Side-chain chemistry of a nanobody against ribosomal protein bL25

How can a binder cover a surface where oily groups lie among charged and polar ones? Shielding the former from water is generally favorable, while burying the latter is costly unless they find new partners. That problem arises on the strands and neighboring loops of this target, an L25 domain-containing protein of the large ribosomal subunit (bL25). All structures and changes in binding described here come from calculation, and none has been measured.

The target sequence is: MSTKIAAELRSDFGKGAARQARRDEKIPAVIYGQGSEPVHVLLPARETTLAIRGQAAAELILDIEGTERKVVVKDIQRDPLKQIVEHLDLLVAA

The starting binder, a 113-residue nanobody, is: DVQLVESGGGLVQPGGSLRLSCAASESFLSKYTNAWYRQGPGEQRELVAVIFSNGDTYYADSVKGRFTISRDNAKNMVYLLMSNLRPEDTAVYYCNRPFRSPWGQGTQVTVSS

A model of the two together, with the target as the first chain:
């Protein structure tokens, strides 16, 4: 069962941008396989964390500015001390 | 937090091979996705290859079957083996984790006769 999640395009990167995303309750993610360039998004932290809990290859449907795109979670970066998801790497699904 | 340094570029004839190297300043690469990108003259930077933490790979259609991404966790290195090179592969090649790394200087690959 695929979970639908609103995704926000992002252009800010690095440690400062990641900290700001965490303060805004967002998870930075990279989508590979959508054209020649990776797509960088922010995902809502609570909904995304729940959607990927206990799933090694969770499938998500992302709403990117009104366009839906099915993706598979490939890598999850977590802070084990804070128990938060810091970053996701996603691959476009067929 | 992590500095990635590219090397191994050079001038090569069409049909030739090169192996690019990506060195990390910190020992952590086995847990994370790593990717190679390239930017040709007057072009936007484009994804070339990805290696995920579980070892799965993804390749752009333009390089599939010719390029191989790999990782040596003991040496903290990611490689891009480029075979059967074509003039259109001419670009500056970057390895990167955009979330955690700034773009480096890259390494120039020039394929010309």
């Amino acid at each position: 069962m695929s979970t639908k999640i609103a995704a926000e395009l992002r252009s800010d990167f690095g440690k400062g941008a990641a900290r700001q995303a965490r303060r805004d309750e967002k998870i930075p993610a990279v989508i590979y396989g959508q054209g020649s360039e990776p797509v960088h998004v922010l995902l809502p932290a609570r909904e995304t964390t729940l959607a990927i809990r206990g799933q090694a290859a969770a499938e998500l449907i992302l709403d990117i500015e009104g366009t839906e795109r099915k993706v598979v979670v490939k890598d999850i970066q977590r802070d084990p001390l804070k128990q938060i998801v810091e970053h996701l790497d996603l691959l476009v699904a067929a | 937090d992590v500095q990635l340094v590219e090397s191994g570029g050079g001038l090569v004839q069409p049909g030739g091979s090169l192996r690019l190297s990506c060195a990390a300043s910190e020992s952590f690469l086995s847990k994370y996705t790593n990717a190679w990108y390239r930017q040709g003259p007057g072009e936007q930077r484009e994804l070339v290859a990805v290696i995920f933490s579980n070892g799965d790979t993804y390749y752009a259609d333009s390089v599939k079957g010719r390029f191989t991404i790999s990782r040596d966790n003991a040496k903290n290195m990611v490689y891009l083996l480029m075979s059967n090179l074509r003039p259109e592969d001419t670009a500056v090649y970057y390895c990167n984790r955009p979330f955690r790394s700034p773009w480096g200087q890259g390494t120039q690959v020039t394929v010309s006769s």

Residues are numbered sequentially along each chain, without an antibody numbering scheme. Each variant is made from, and compared with, the reference: the best design up to that point.

Q: The binder's Asn54, in the CDR2 loop, has no consistent contact with the target. What happens with aspartate in place of Asn54?

A: Predicted binding is essentially unchanged, and the reference stays. Aspartate forms a salt bridge with the target's Lys74, while a backbone hydrogen bond between binder Leu47 and target Ser36 disappears. The new charge pair may only just repay the cost of shedding water.

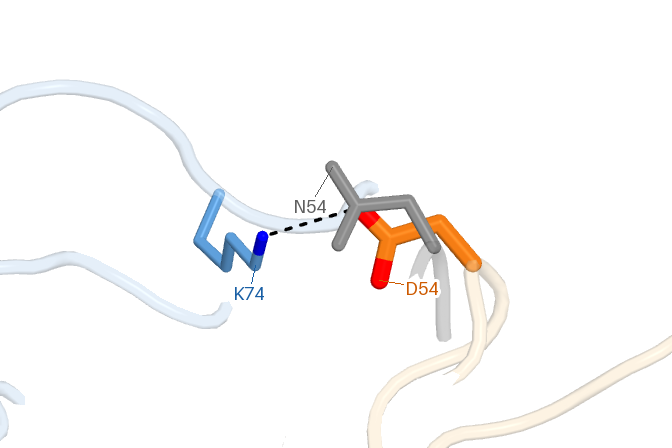
Aspartate in place of Asn54, near target Lys74, with the old side chain gray, the new one orange and the target blue. In every panel, a dashed line is a polar contact in that particular model; some don't hold up in repeat predictions, and the text doesn't count them.

Q: In CDR3, the binder's Phe99 rests against the target's Pro28 and His87. How does glycine in place of Phe99 fare?

A: The predicted gain is large, and this variant becomes the reference. The binder shifts, and the glycine backbone hydrogen-bonds to target Arg10. Binder Tyr58 now meets target Tyr32 and bonds to the backbone of Gly33, although some contacts elsewhere are lost. Removing the ring probably lets the whole nanobody settle into a better position.

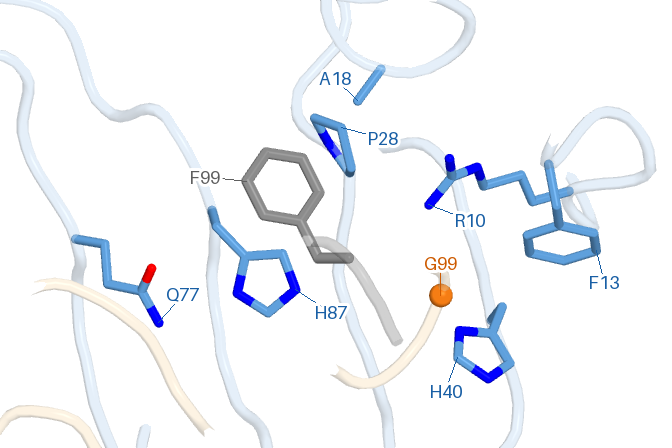
Glycine in place of Phe99, with target residues including Arg10, Pro28 and His87.

Q: Val50 of the binder's CDR2 touches the target's Tyr32. What is the effect of isoleucine in place of Val50?

A: It is predicted to weaken binding greatly, so valine stays. Isoleucine still touches Tyr32, but binder Leu47 loses its hold on target Tyr32 and Pro38. Even one extra carbon seems to crowd this nonpolar cluster.

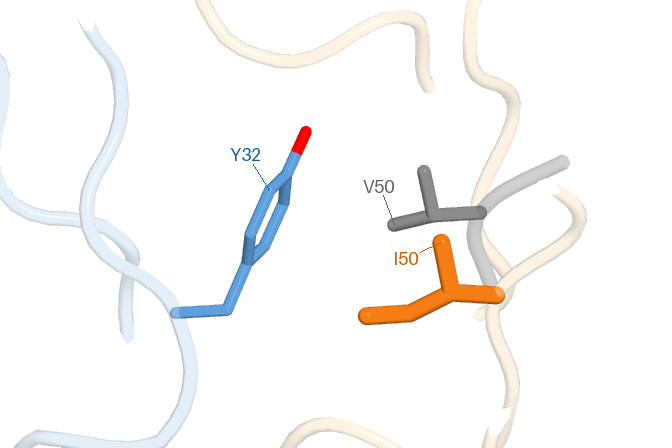
Isoleucine in place of Val50, beside target Tyr32.

Q: The binder's Tyr58, in CDR2, lies against target Tyr32, Gly33 and Leu91 and hydrogen-bonds to the Gly33 backbone. What follows from aspartate in place of Tyr58?

A: The calculation strongly disfavors it, and it is dropped. No reliable bound arrangement emerges, so new contacts cannot be described. A short, charged side chain is presumably a poor substitute for a ring covering a largely nonpolar patch.

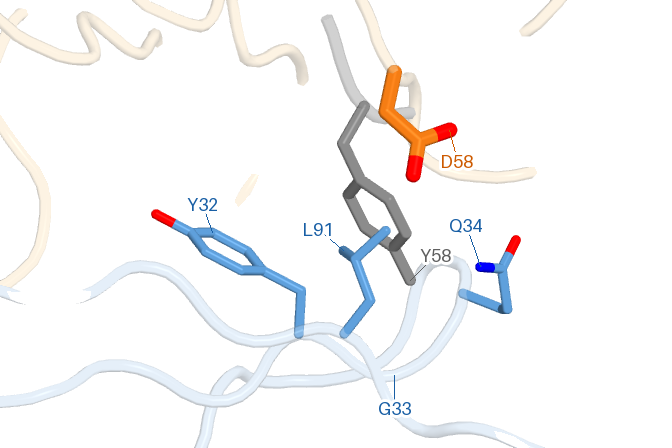
Aspartate in place of Tyr58, with target Tyr32, Gly33, Gln34 and Leu91.

Q: The binder's Asp56, in CDR2, forms a salt bridge with target Lys74, and its Ser101, in CDR3, grazes target Phe13. What comes of glycine in place of Asp56 together with arginine in place of Ser101?

A: The pair is predicted to improve binding, and both enter the reference. Arginine lies against Phe13, and binder Asn54 moves against target Asp75. The salt bridge is gone, as is the bond from binder Gly99 to target Arg10. Arginine's long chain and flat, charged tip can suit an aromatic ring, but the credit cannot be divided between the replacements.

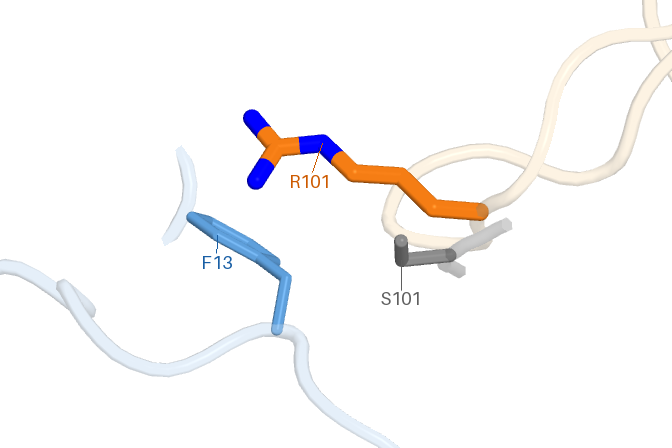
Arginine in place of Ser101, near target Phe13.

Q: The binder's Gly99 now only brushes target Arg10, Phe13 and His40. In this setting, what does phenylalanine in place of Gly99 do?

A: It brings a large predicted loss, and glycine is kept. The ring reaches target Arg10, Phe13, Pro28, Val30, His40 and His87, and its backbone bonds to that of Gly14. These added contacts do not explain the loss. Perhaps the ring fits only at the price of strain in the loop or poorer seating.

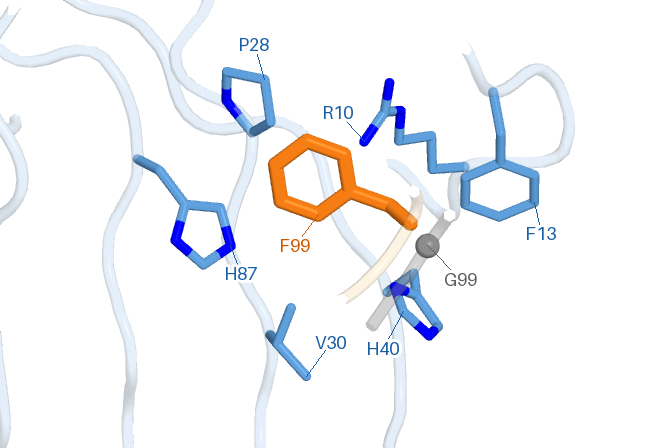
Phenylalanine in place of Gly99, among target Arg10, Phe13, Pro28, Val30, His40 and His87.

Q: In CDR2, the binder's Ser53 hydrogen-bonds to target Asp75 through both backbone and side chain. How does leucine in place of Ser53 compare?

A: This variant is predicted to bind more weakly and is set aside. The backbone bond survives, but the side-chain bond is lost, as is one between binder Thr33 and target Gln77. A bulkier group with no hydroxyl probably fits badly beside the carboxylate.

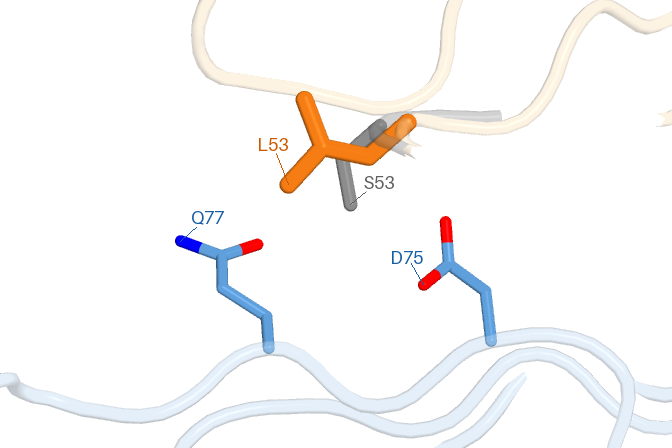
Leucine in place of Ser53, with target Asp75 and Gln77.

Q: The binder's Thr33, in CDR1, hydrogen-bonds to target Gln77 and Asp89 and sits snugly against the latter. What about glutamine in place of Thr33?

A: The result is a predicted loss, so threonine remains. Glutamine bonds to Asp89 but gives up both the close fit against it and the bond to Gln77. Its polar group may lie too far along the chain to serve both partners.

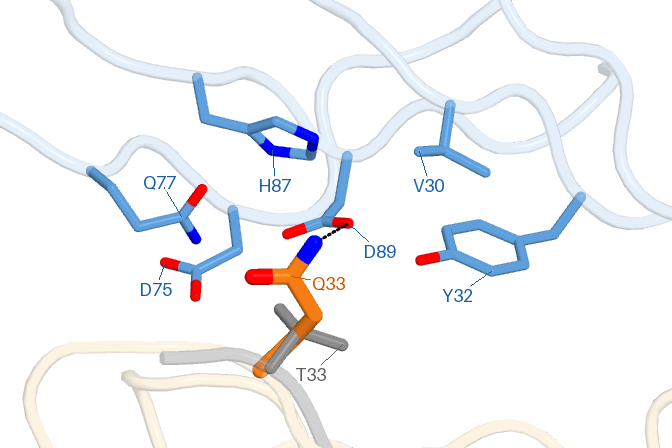
Glutamine in place of Thr33, with target residues including Gln77 and Asp89.

Q: Binder Thr33 has those same partners, while binder Asn54 now bonds to target Asp75 and the Lys74 backbone. What results from serine in place of Thr33 plus aspartate in place of Asn54?

A: Together they are predicted to impair binding severely, and neither is retained. Serine keeps only the bond to Asp89, and aspartate makes just glancing contact with Lys74 and Asp75. Threonine's methyl group may help position its hydroxyl, and aspartate may be repelled by Asp75. Either could matter, since aspartate's earlier neutral result came before the binder shifted.

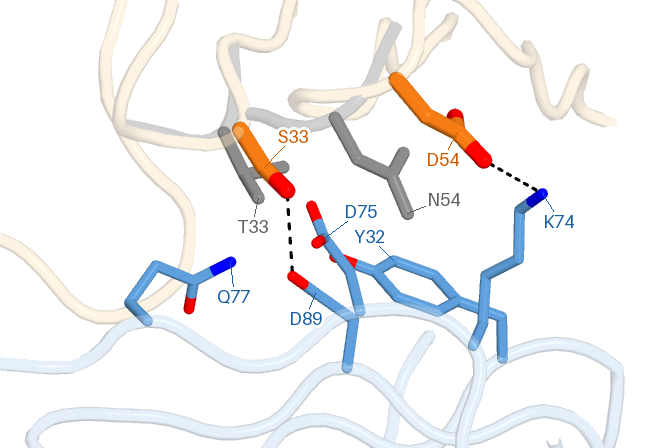
Serine in place of Thr33 and aspartate in place of Asn54, with target residues including Lys74, Asp75, Gln77 and Asp89.

Q: Leu29, in the binder's CDR1, makes no lasting contact with the target. What is expected from valine in place of Leu29?

A: It is predicted to strengthen binding and joins the reference. Valine also stays clear of the target, but the backbone of binder Asn54 gains a hydrogen bond to target Asp75. The effect is presumably indirect, perhaps through loop shape; the contacts do not establish a cause.

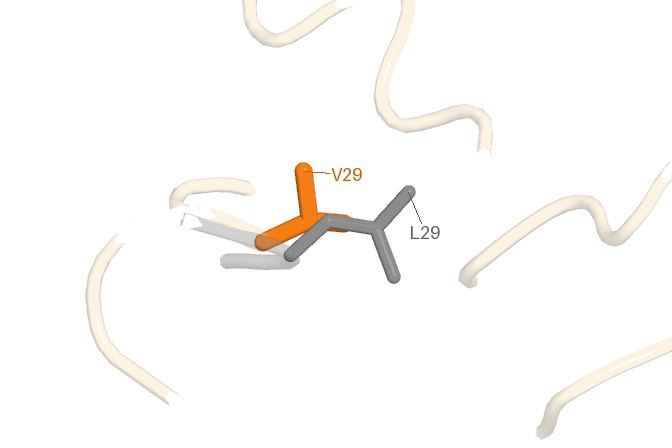
Valine in place of Leu29, with no target residue near enough to be drawn.

Q: Binder Ser53 still holds target Asp75 by backbone and side chain. How does threonine in place of Ser53 turn out?

A: The calculation disfavors it, and serine stays. Threonine preserves those bonds and adds contact with target Gln77, but the neighboring binder Asn54 loses its hydrogen bonds to Asp75. As with leucine, added bulk seems to disturb the local fit, here even with a hydroxyl present.

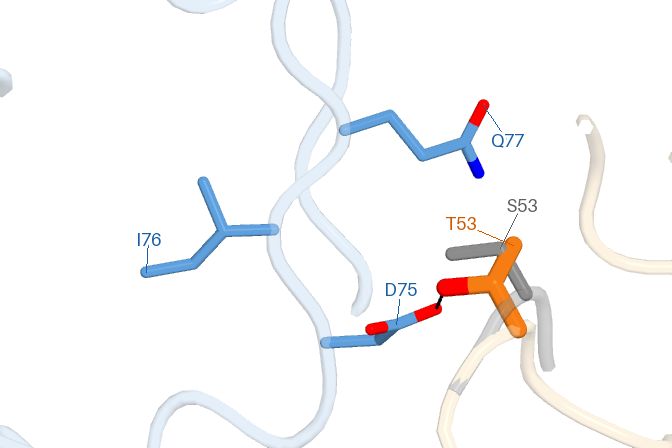
Threonine in place of Ser53, with target Asp75, Ile76 and Gln77.

Q: Binder Tyr58 continues to cover target Tyr32, Gly33 and Leu91, bonding to the Gly33 backbone. What happens with serine in place of Tyr58?

A: Binding is predicted to be much weaker, so tyrosine is retained. Serine makes no consistent target contact, and binder Asn54 loses a bond to target Asp75. Since both neutral serine and charged aspartate fare poorly, the ring's reach and surface are probably what is missed.

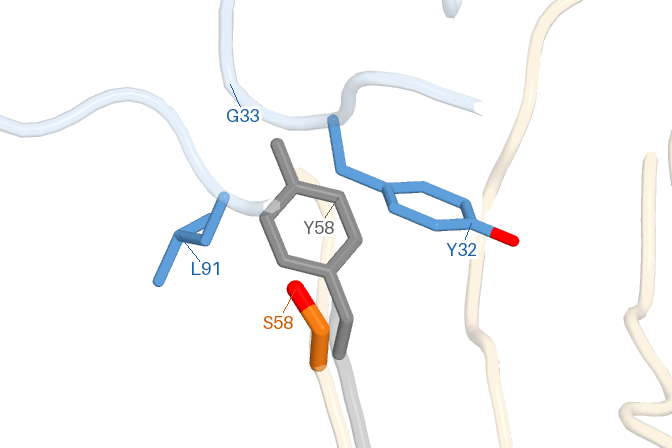
Serine in place of Tyr58, with target Tyr32, Gly33 and Leu91.

Q: Binder Thr33 still links target Gln77 and Asp89. What is the outcome of histidine in place of Thr33?

A: A large predicted loss leaves the reference unchanged. The model cannot place this variant on the target with confidence. Histidine can form hydrogen bonds, but its rigid ring may be unable to match threonine's compact geometry.

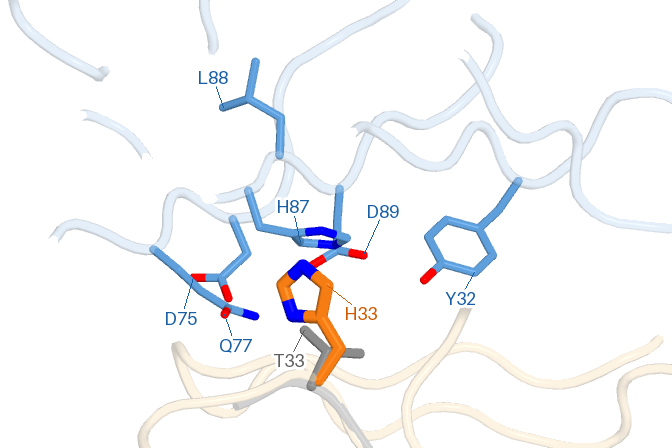
Histidine in place of Thr33, overlaid on the earlier design's pose, with target residues including Gln77 and Asp89.

Q: The binder's Arg101 leans on target Phe13. How does tyrosine in place of Arg101 perform?

A: It is predicted to impair binding and is not adopted. Tyrosine finds no steady partner, and the backbone bond from binder Asn54 to target Asp75 is lost. Flexible arginine may reach Phe13 in a way that a stiffer aromatic side chain cannot.

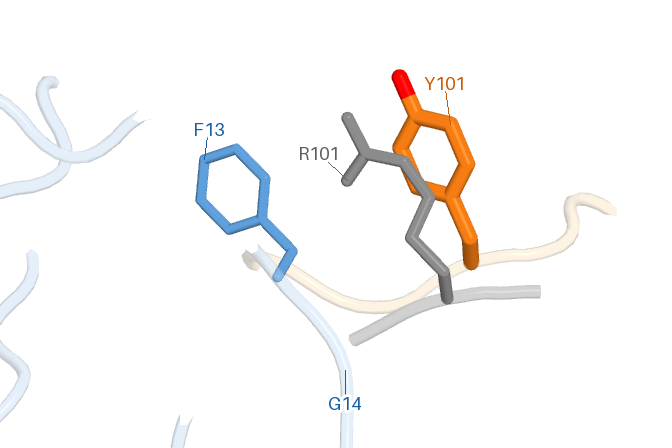
Tyrosine in place of Arg101, near target Phe13 and Gly14.

Q: The binder's Lys31, in CDR1, skims target Gln77, and its Phe52, in CDR2, lies against target Tyr32, Lys74, Asp75 and Asp89. What follows from leucine in place of Lys31 with tyrosine in place of Phe52?

A: The pair is heavily disfavored by the calculation, and both are discarded. The bound arrangement becomes uncertain. An added hydroxyl might not fit in Phe52's close surroundings, but losing the lysine could also contribute, and neither replacement is tested alone.

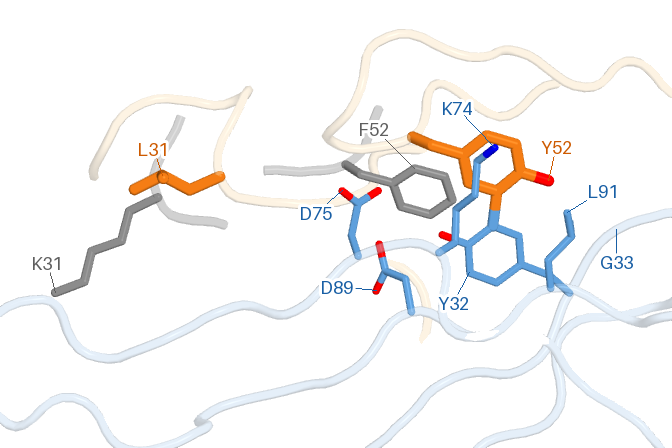
Tyrosine in place of Phe52 and leucine in place of Lys31, with target residues including Tyr32, Lys74, Asp75 and Asp89.

Q: Binder Thr33 bonds to target Gln77 and Asp89, and binder Ser53 to target Asp75. What comes of isoleucine in place of Thr33 alongside threonine in place of Ser53?

A: This variant is predicted to bind far more weakly, and the reference stands. No dependable model of the complex results. Threonine at 53 alone causes a smaller loss, suggesting that isoleucine adds to it, plausibly because it is larger than threonine and lacks the hydroxyl.

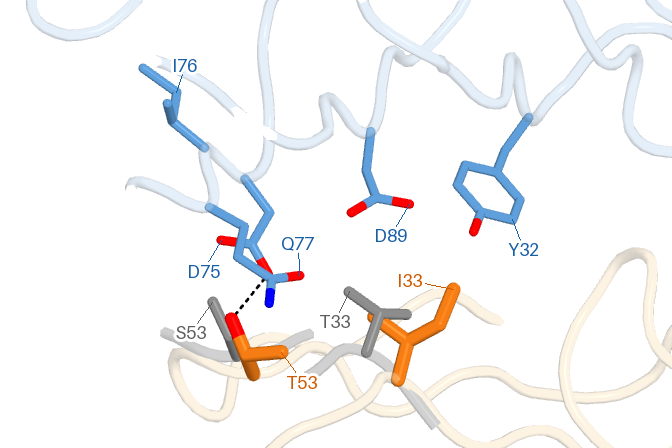
Isoleucine in place of Thr33 and threonine in place of Ser53, with target residues including Asp75, Gln77 and Asp89.

Q: Binder Lys31 lightly touches target Gln77, as binder Gly99 does target Arg10, Phe13 and His40. What is the effect of asparagine in place of Lys31 and serine in place of Gly99?

A: The predicted loss is large, and neither is carried forward. Both new residues make only faint contacts, with serine also nearing target Val30 and His87. Binder Tyr58 loses its bond to the target's Gly33 backbone. Even a small side chain at 99 may alter the seating, although the replacement at 31 could be responsible.

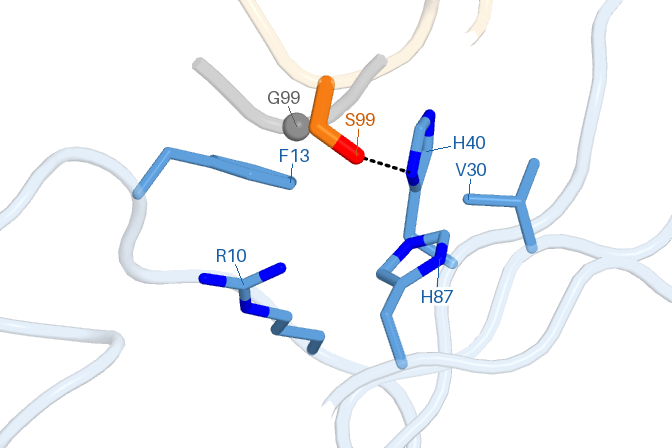
Serine in place of Gly99, with target Arg10, Phe13, Val30, His40 and His87.

Q: With binder Ser53 hydrogen-bonded to target Asp75, what does arginine in place of Ser53 bring?

A: It is predicted to weaken binding sharply, so serine is kept. Arginine forms a salt bridge with Asp75, touches target Gln77 and bonds to the Ile76 backbone. However, binder Asn54 loses its bonds and close contact with Asp75. The large side chain apparently disrupts an arrangement worth more than the new charge pair.

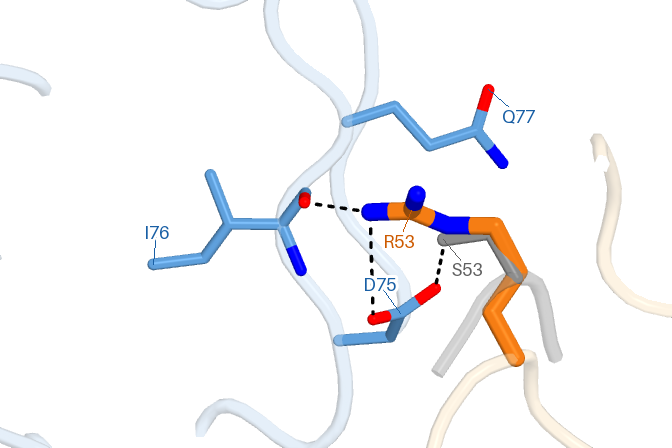
Arginine in place of Ser53, with target Asp75, Ile76 and Gln77.

The best design overall carries valine in place of Leu29, glycine in place of Asp56, glycine in place of Phe99 and arginine in place of Ser101. It is predicted to bind far more tightly than the starting nanobody, and its interface is modelled with confidence.

Its sequence is: DVQLVESGGGLVQPGGSLRLSCAASESFVSKYTNAWYRQGPGEQRELVAVIFSNGGTYYADSVKGRFTISRDNAKNMVYLLMSNLRPEDTAVYYCNRPGRRPWGQGTQVTVSS

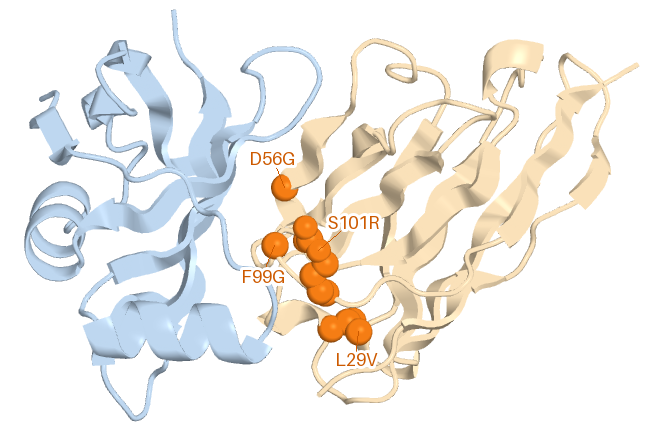
The final complex, with the target pale blue, the binder pale orange and side chains that differ from the start as orange spheres.

On this target, the predictions favor closely fitted nonpolar cover around Tyr32, supplied by the binder's Leu47, Val50, Phe52 and Tyr58. Binder position 50 prefers valine to the larger isoleucine, and position 58 prefers tyrosine, which also reaches target Gly33 and Leu91, to short polar side chains.

For the target's Asp75, Gln77 and Asp89, the predictions favor compact, neutral hydrogen-bonding partners: threonine at binder position 33 and serine at 53, supported by asparagine at 54. In CDR3 they favor glycine at 99 and arginine at 101 against target Phe13, and away from the interface, valine at 29. They argue against added bulk at binder positions 33, 50, 53 and 99, and against pursuing extra contacts or salt bridges at the expense of the neighboring fit.